Researcher: An exposed leucine on a strand of the target sits where a strand and a helix of the binder meet. The target is an LtfC/p132/Gp6 beta-sandwich domain-containing protein, and the design is a 79-residue minibinder.

Target sequence: MIIENRTVDLRMDANLDFGYLLQFTEVDVDDFGKETILPIDITGFSFKGSISDKLNDGKELANFDIEIADAKKGIVTLFLDKDIVNSLPRRKDSKAEEYNSRLKFVGYYDVISTNTLGSQVRILEGKIFISEGVTK

Starting design: EINLYKFKGSEDDDIPVNVALYNLAREDGLSPKEAIRKATKIFIAYQDKGSDFDFNKKLSKEEAEKIAKEYLKEYEEAQ

The predicted pose of the binder on its target:
């Protein structure tokens, strides 16, 4: 499975749970050039996702709770509890703070899929930021 | 390709329907995880109907909540 848009920075919100629905799709093009978006069947796949402070030899900060909500439709959910979100260390990132003083850099994440043959693919990757808030 | 649909609210004035669905489930007393699961089931049900509605389109809070209430009502009546 090849994922064209796999690099996505994620923003979490302090004091809030983190949750995303992911749907894996492919584009089917007919003889007239009409594009149709079709879900990818992920039956028998497994997923693991982690947050780390560094890309290489980093400390694991958290693991996403990943559920397959509909395998035939290629739907998974990513979840991280608000207590875990709040516990993540905030690091200074001069670019992020220049644009939004609420944004604090946490680190890097990726999500790995394992297909039915044991073949592994990184399907998502990026930076993690937390937007600080005042309401609990 | 991966399509991403967030369930967690931002402090923005405009929100997508997925956020409104999540918020309504939370108001009904569902846990965060249960609210994500319910909002996901509603998303699936509307995809099964052939809807091309963009659940990530940002709308005013009032519009998003109105649509989310309609979708929730239709989902529950189909149960």
């Amino acid at each position: 499975m090849i994922i064209e848009n796999r690099t996505v920075d994620l923003r979490m919100d302090a004091n809030l749970d983190f949750g995303y629905l992911l749907q894996f799709t492919e584009v089917d093009v007919d003889d007239f050039g009409k594009e149709t978006i079709l879900p990818i069947d992920i039956t028998g796949f497994s997923f693991k996702g982690s947050i780390s402070d560094k890309l290489n030899d980093g400390k694991e900060l958290a693991n996403f709770d990943i559920e397959i909500a509909d395998a035939k439709k290629g739907i998974v959910t990513l979840f991280l509890d608000k207590d875990i979100v709040n516990s993540l260390p905030r690091r200074k990132d001069s670019k992020a703070e220049e644009y939004n003083s609420r944004l604090k850099f946490v680190g890097y994440y990726d999500v790995i899929s394992t297909n039915t043959l044991g073949s592994q693919v990184r399907i998502l990757e990026g930076k993690i930021f937390i937007s600080e808030g005042v309401t609990k | 390709e991966i399509n991403l649909y967030k369930f967690k609210g931002s402090e923005d004035d405009d929100i997508p329907v997925n956020v409104a669905l999540y918020n309504l489930a939370r108001e009904d007393g569902l846990s965060p995880k249960e609210a994500i699961r319910k909002a996901t089931k509603i998303f699936i049900a509307y995809q099964d109907k052939g809807s091309d509605f963009d659940f990530n389109k940002k709308l005013s809070k009032e519009e998003a909540e109105k649509i989310a209430k309609e979708y929730l009502k239709e989902y529950e009546e189909a149960q």

How do they fit together?

Modeller: Every structure here is a prediction, and every outcome is computed from those structures, with nothing measured. That leucine is target Leu21. The binder's first strand pairs with the target backbone from Gly19 to Thr25. Its second helix covers target Leu21, Ile75, Thr77 and Phe79, with salt bridges to target Asp65, Glu67 and Lys73. Each mutant is built on the best design so far, the incumbent, and compared with it.

Researcher: What about Y5E, I36S and D48N together? Binder Tyr5 pairs with and rests on target Leu21, Ile36 covers target Thr77 and Phe79, and Asp48 bridges to target Lys73.

Modeller: The mutant ranks far lower than the start and cannot be placed reliably on the target. Putting polar groups against two hydrophobic patches is a likely cause, though the three effects cannot be separated.

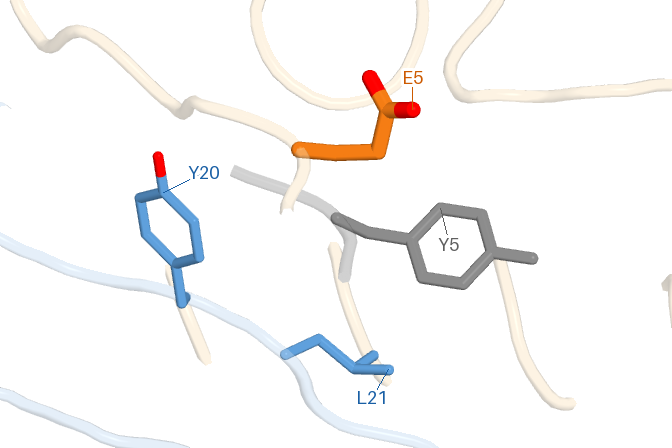
Y5E is overlaid on the earlier pose near target Tyr20 and Leu21, with the old side chain gray, the new one orange and target residues blue. Only one of the repeated predictions is pictured each time, with dashes for its possible hydrogen bonds; the description keeps to bonds found in a majority of the models.

Researcher: And N3Q, S10Q and K33Y? Binder Asn3 pairs with the backbone of target Gln23, Ser10 grazes target Arg11, and Lys33 lies on target Phe79 while bridging to Asp65 and Glu67.

Modeller: This one is predicted to bind more weakly, and its pose is uncertain. Tyrosine cannot supply the positive charge that suits those acidic residues, which may contribute.

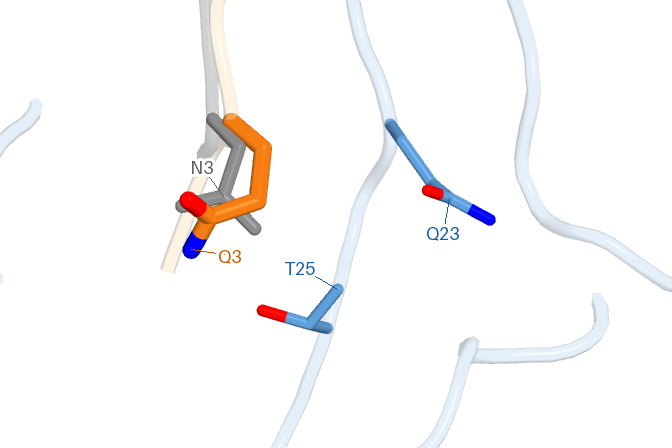
N3Q is shown beside target Gln23 and Thr25.

Researcher: How do I2G, Y5L and F7K fare? Binder Ile2 nestles among target Ile3, Leu22, Phe24, Ile123 and Leu124. Tyr5 lies on target Leu21, and Phe7 pairs with target Gly19 and covers Gly19 through Leu21.

Modeller: They rank far lower, with no dependable arrangement of the complex. Together they probably strip too much nonpolar surface from the strand, and glycine may also loosen its backbone.

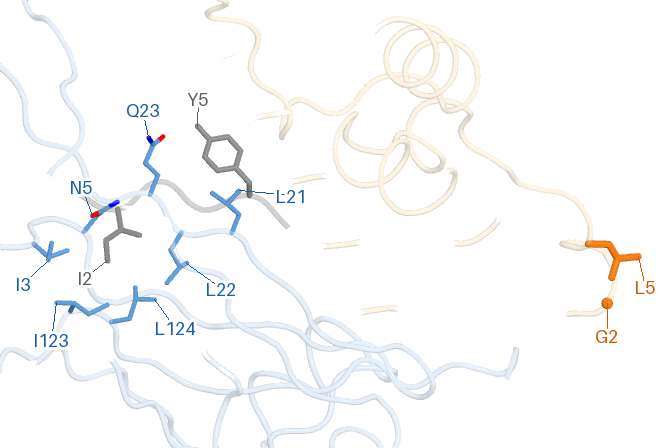
I2G and Y5L are overlaid on the earlier pose near target Ile3, Leu21, Leu22 and Ile123.

Researcher: What if the only substitution is I2F, in that same hydrophobic cluster?

Modeller: It ranks lower. The model gives no trustworthy contacts, but hydrophobicity alone seems insufficient. The cluster may suit a compact, branched side chain better than a ring.

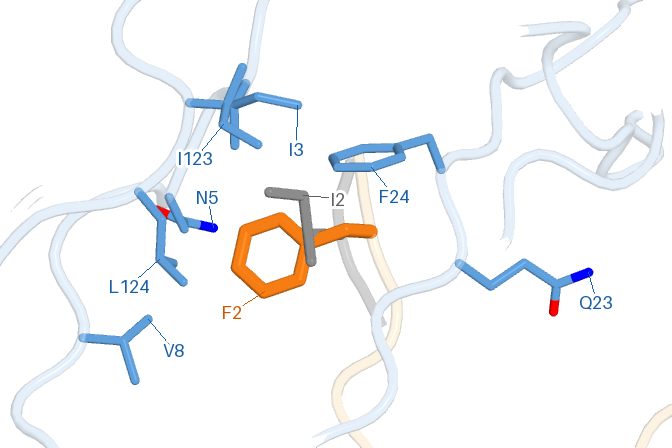
I2F is shown among target Ile3, Val8, Phe24, Ile123 and Leu124.

Researcher: On the binder's second helix, Phe43 leans against target Leu21 and Ile75. What does F43V do?

Modeller: It is predicted to bind far more weakly, and the docking becomes uncertain. Since it is a lone substitution, this position clearly matters to the prediction. Valine probably cannot span both target residues, and it is less comfortable in a helix.

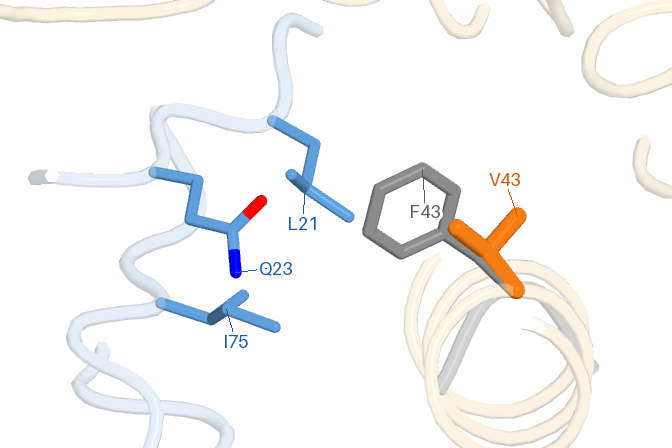
F43V is shown with target Leu21, Gln23 and Ile75.

Researcher: And F43W at that spot, with R37A and I44L? Binder Arg37 bridges to target Glu67, and Ile44 contacts target Lys73 and Ile75.

Modeller: That mutant also ranks far lower and lacks a credible pose, so the start remains the incumbent. Tryptophan may be too large where valine is too small, but the removed charge or the reshaped residue 44 could also be responsible.

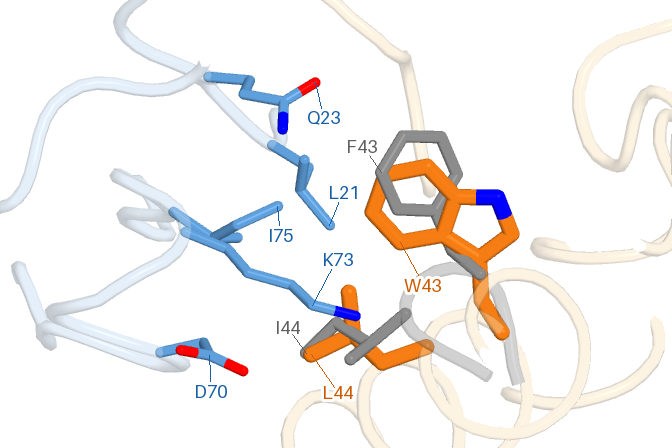
I44L and F43W are shown near target Leu21, Asp70, Lys73 and Ile75.

Researcher: What about F7M, E11S and Y22F? Binder Phe7 covers target Gly19 through Leu21, Glu11 bridges from a loop to target Arg102, and Tyr22, in the first helix, brushes target Asp17.

Modeller: The mutant ranks higher and becomes the incumbent. Met7 keeps the backbone bond to target Gly19 and lies against Tyr20 and Leu21. Ser11 hydrogen bonds to target Asp13, while Phe22 stays marginal. Binder Lys8 gains a salt bridge to target Asp13 and leaves Leu16. Flexible packing and a repositioned loop may both help, but no single substitution can take the credit.

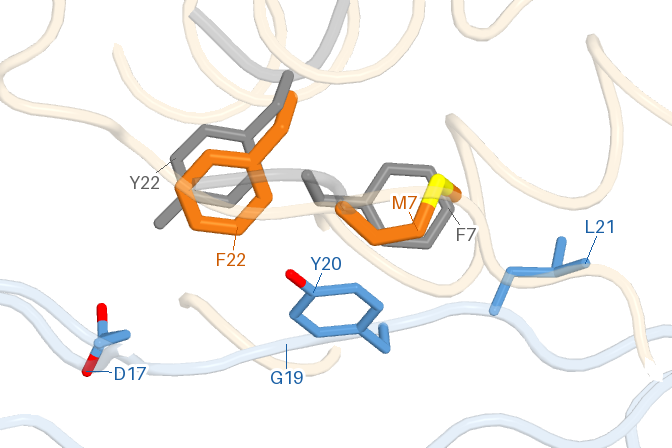
F7M and Y22F are shown with target Asp17, Gly19, Tyr20 and Leu21.

Researcher: How about E1Q, K6N and I36F? Binder Glu1 pairs with the backbone of target Thr25, Lys6 rests on target Tyr20 near the like charge of Arg11, and Ile36 covers target Thr77 and Phe79.

Modeller: The ranking is about the same, so the incumbent stays. Gln1 keeps the pairing, and Phe36 additionally reaches target Gly19 and Tyr20, which Asn6 only skims. Binder Ile2 loses a backbone hydrogen bond to target Arg6, and Ile44 leaves target Asp70. Gains and losses may cancel.

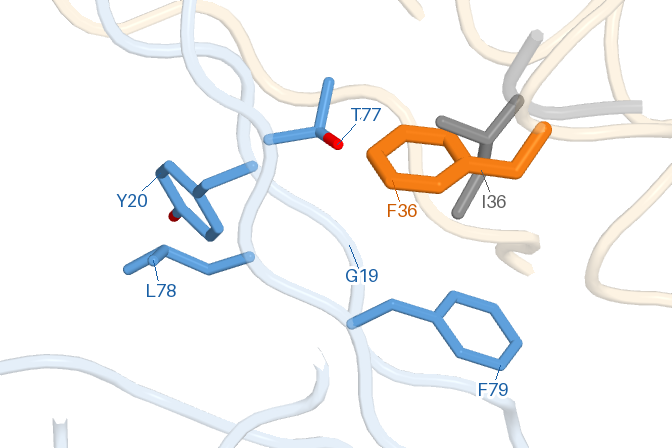
I36F is shown among target Gly19, Tyr20, Thr77 and Phe79.

Researcher: Binder Lys41, in the second helix, has no lasting contact with the target. What comes of K41A?

Modeller: It ranks about level and is not kept. Alanine makes no steady contact either, which probably explains this. A salt bridge appears between binder Lys6 and target Asp13, without evident benefit.

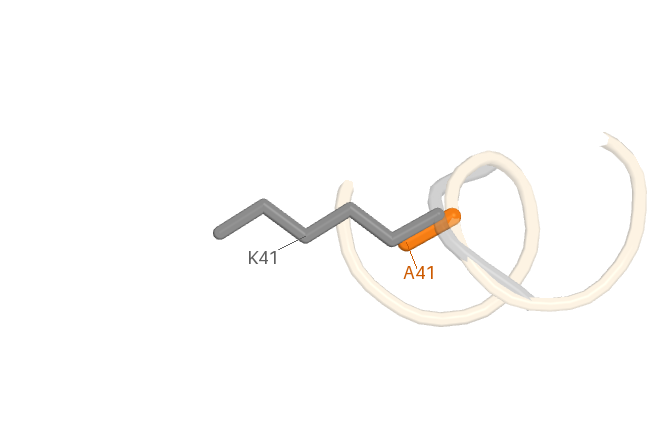
K41A is shown with no target residue close enough to draw.

Researcher: And E1K, reversing the charge of the residue paired with target Thr25?

Modeller: Predicted binding is essentially unchanged, and the incumbent holds. Lys1 keeps the pairing, and binder Lys8 adds a hydrogen bond to the backbone of target Asp17. Position 1 seems to work through its main chain.

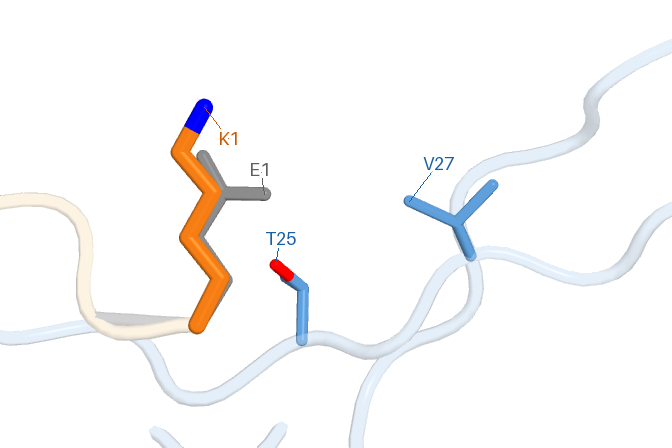
E1K is shown beside target Thr25 and Val27.

Researcher: Binder Tyr46, in the second helix, makes no consistent target contact. What comes of Y46V?

Modeller: It ranks higher and is carried forward. Val46 also stays off the target, while binder Met7 gains packing against target Gly19. The contacts do not really explain the gain, though the binder's own fold may shift subtly.

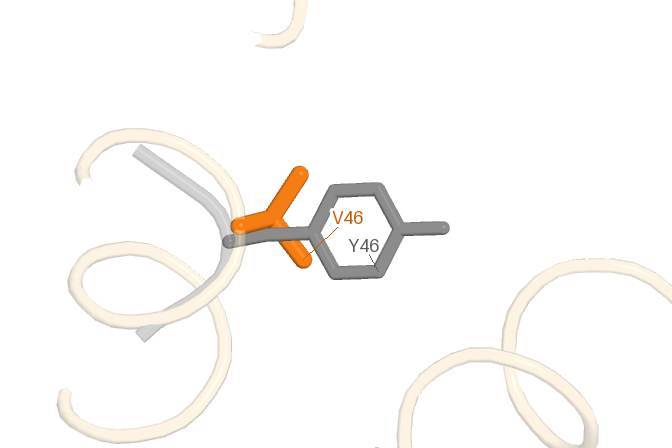
Y46V is shown with no target residue near enough to include.

Researcher: What about K8A? Binder Lys8 now lies against target Asp17 and pairs with the backbone of target Gly19.

Modeller: This mutant is predicted to bind far more tightly and becomes the incumbent. Ala8 keeps the pairing, and binder Gly9 extends it to target Asp17. Binder Asn3 and Lys6 gain hydrogen bonds to the backbones of target Gln23 and Arg11 respectively, and the charges of Lys6 and Arg11 are no longer close. Removing the long, charged side chain probably lets the strand settle along more of the target's edge.

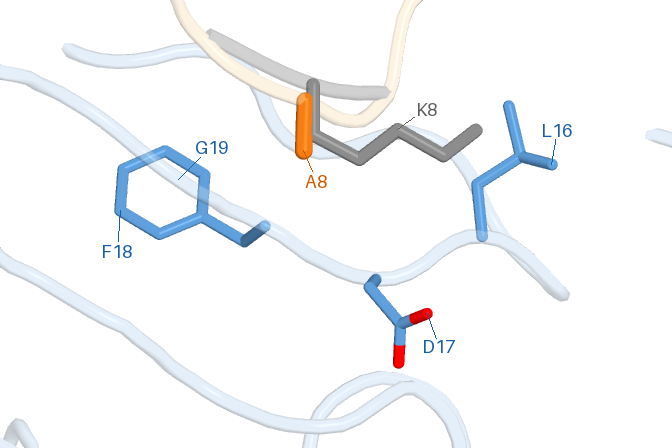
K8A is shown with target Leu16, Asp17, Phe18 and Gly19.

Researcher: And E1S, M7T and D12E? Binder Glu1 pairs with target Thr25, Met7 covers target Gly19 through Leu21, and Asp12 bridges from the loop to target Arg11.

Modeller: They rank about even and are not adopted. Ser1 and Thr7 keep their backbone bonds and Glu12 keeps the bridge, but Thr7 rests only on target Tyr20, and binder Asn3 loses hydrogen bonds to target Gln23 and Thr25. New contacts may compensate: binder Ser11, Phe22 and Ile36 reach target Arg11, Asp17 and Gly19 respectively.

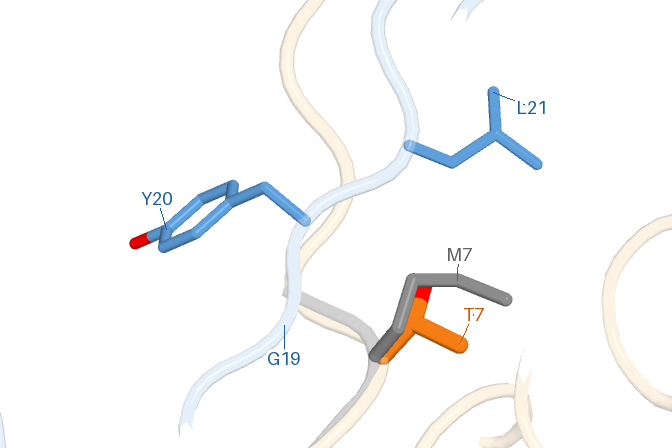
M7T is shown beside target Gly19, Tyr20 and Leu21.

Researcher: How do E1N, Q47I and D48S compare? Besides Glu1's pairing with target Thr25, binder Gln47 hydrogen bonds to target Gln23, and Asp48 bridges to target Lys73.

Modeller: The ranking hardly moves, so the incumbent stands. Asn1 still pairs, Ile47 just brushes target Gln23 and Ile75, and Ser48 hydrogen bonds to target Lys73. Binder Asn3 again loses hydrogen bonds, perhaps offset by added packing from binder Ile2, Phe22 and Thr40.

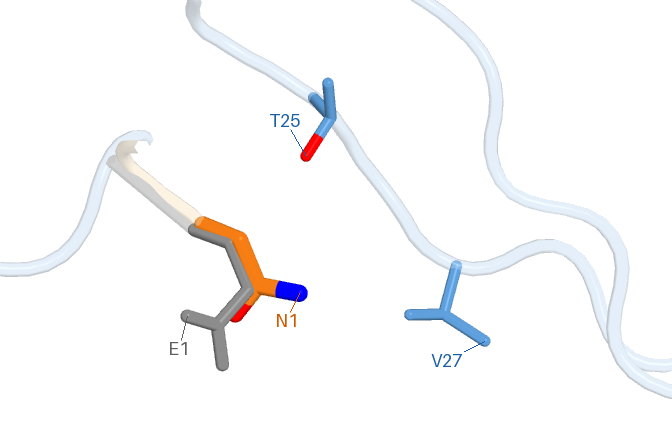
E1N is shown next to target Thr25 and Val27.

Researcher: Binder Ser11 hydrogen bonds to target Asp13 through both backbone and side chain. What does S11Y do?

Modeller: It is predicted to bind about as tightly, and serine stays. Tyr11 keeps the backbone bond and lies against target Asp13 and Leu16, apparently an even trade for the side-chain bond.

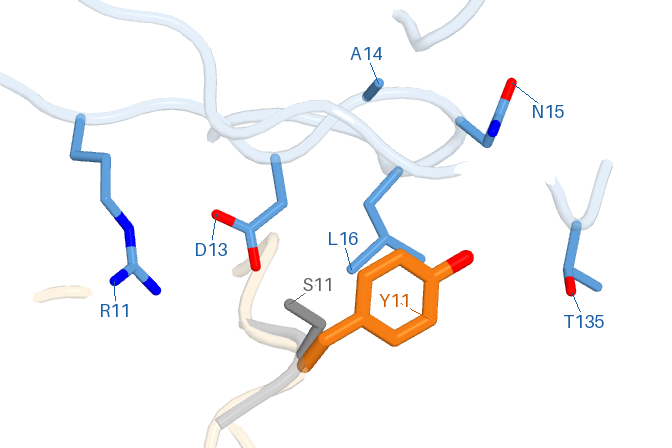
S11Y is shown near target Arg11, Asp13 and Leu16.

Researcher: And E1Q, R26L and I36F? Binder Glu1 pairs with target Thr25, Arg26 in the first helix grazes target Asp17, and Ile36 covers target Thr77 and Phe79.

Modeller: The mutant ranks alongside the incumbent without replacing it. Gln1 and Leu26 behave like their predecessors. Phe36 adds target Gly19 and Leu78, and binder Phe22 settles on target Asp17. However, binder Met7 and Pro32 lose packing on target Gly19 and Phe79 respectively, and binder Asn3 loses a hydrogen bond. The larger ring may simply take over surface from its neighbours.

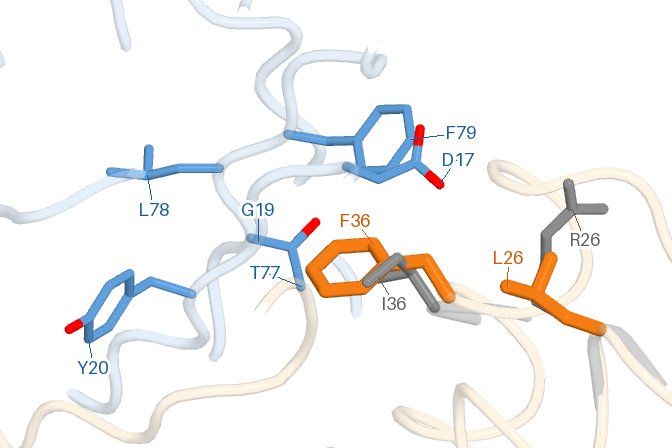
I36F and R26L are shown with target Asp17, Gly19, Thr77, Leu78 and Phe79.

Researcher: Which design ranks highest overall?

Modeller: The one carrying F7M, K8A, E11S, Y22F and Y46V. It ranks far higher than the start, with a confidently predicted interface.

Its sequence: EINLYKMAGSSDDDIPVNVALFNLAREDGLSPKEAIRKATKIFIAVQDKGSDFDFNKKLSKEEAEKIAKEYLKEYEEAQ

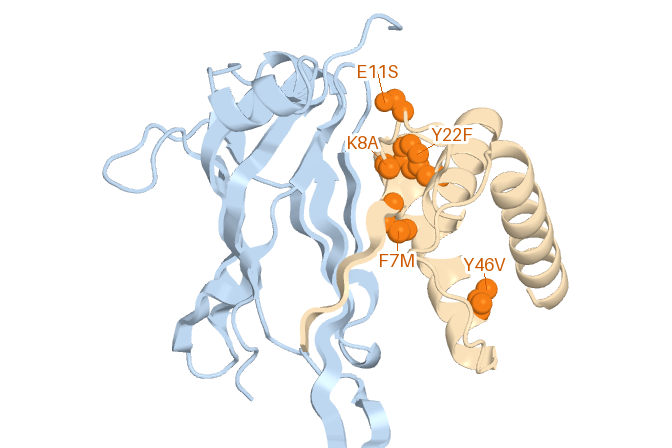
The final complex shows the target in pale blue, the binder in pale orange and side chains that differ from the start as orange spheres.

Researcher: So what does this target want from a binder?

Modeller: The predictions favor a strand paired along target Asp17 to Thr25. On that binder strand they favor isoleucine over phenylalanine at 2, nonpolar packing from Leu4, Tyr5 and Met7, and a small alanine at 8. The following loop meets target Asp13 and Arg11 through Ser11 and an acidic residue at 12.

On the binder's second helix, they favor Phe43 over target Leu21 and a sizeable hydrophobic residue at 36 against target Thr77 and Phe79. Binder Lys33 and Arg37 complement target Asp65 and Glu67, though neither is varied alone. Away from the interface, valine outranks tyrosine at 46, while binder positions 1 and 41 appear tolerant. The predictions argue against a long lysine at 8, an ill-fitting replacement for Phe43, and sets of substitutions that put polar or charged groups against the target's hydrophobic patches.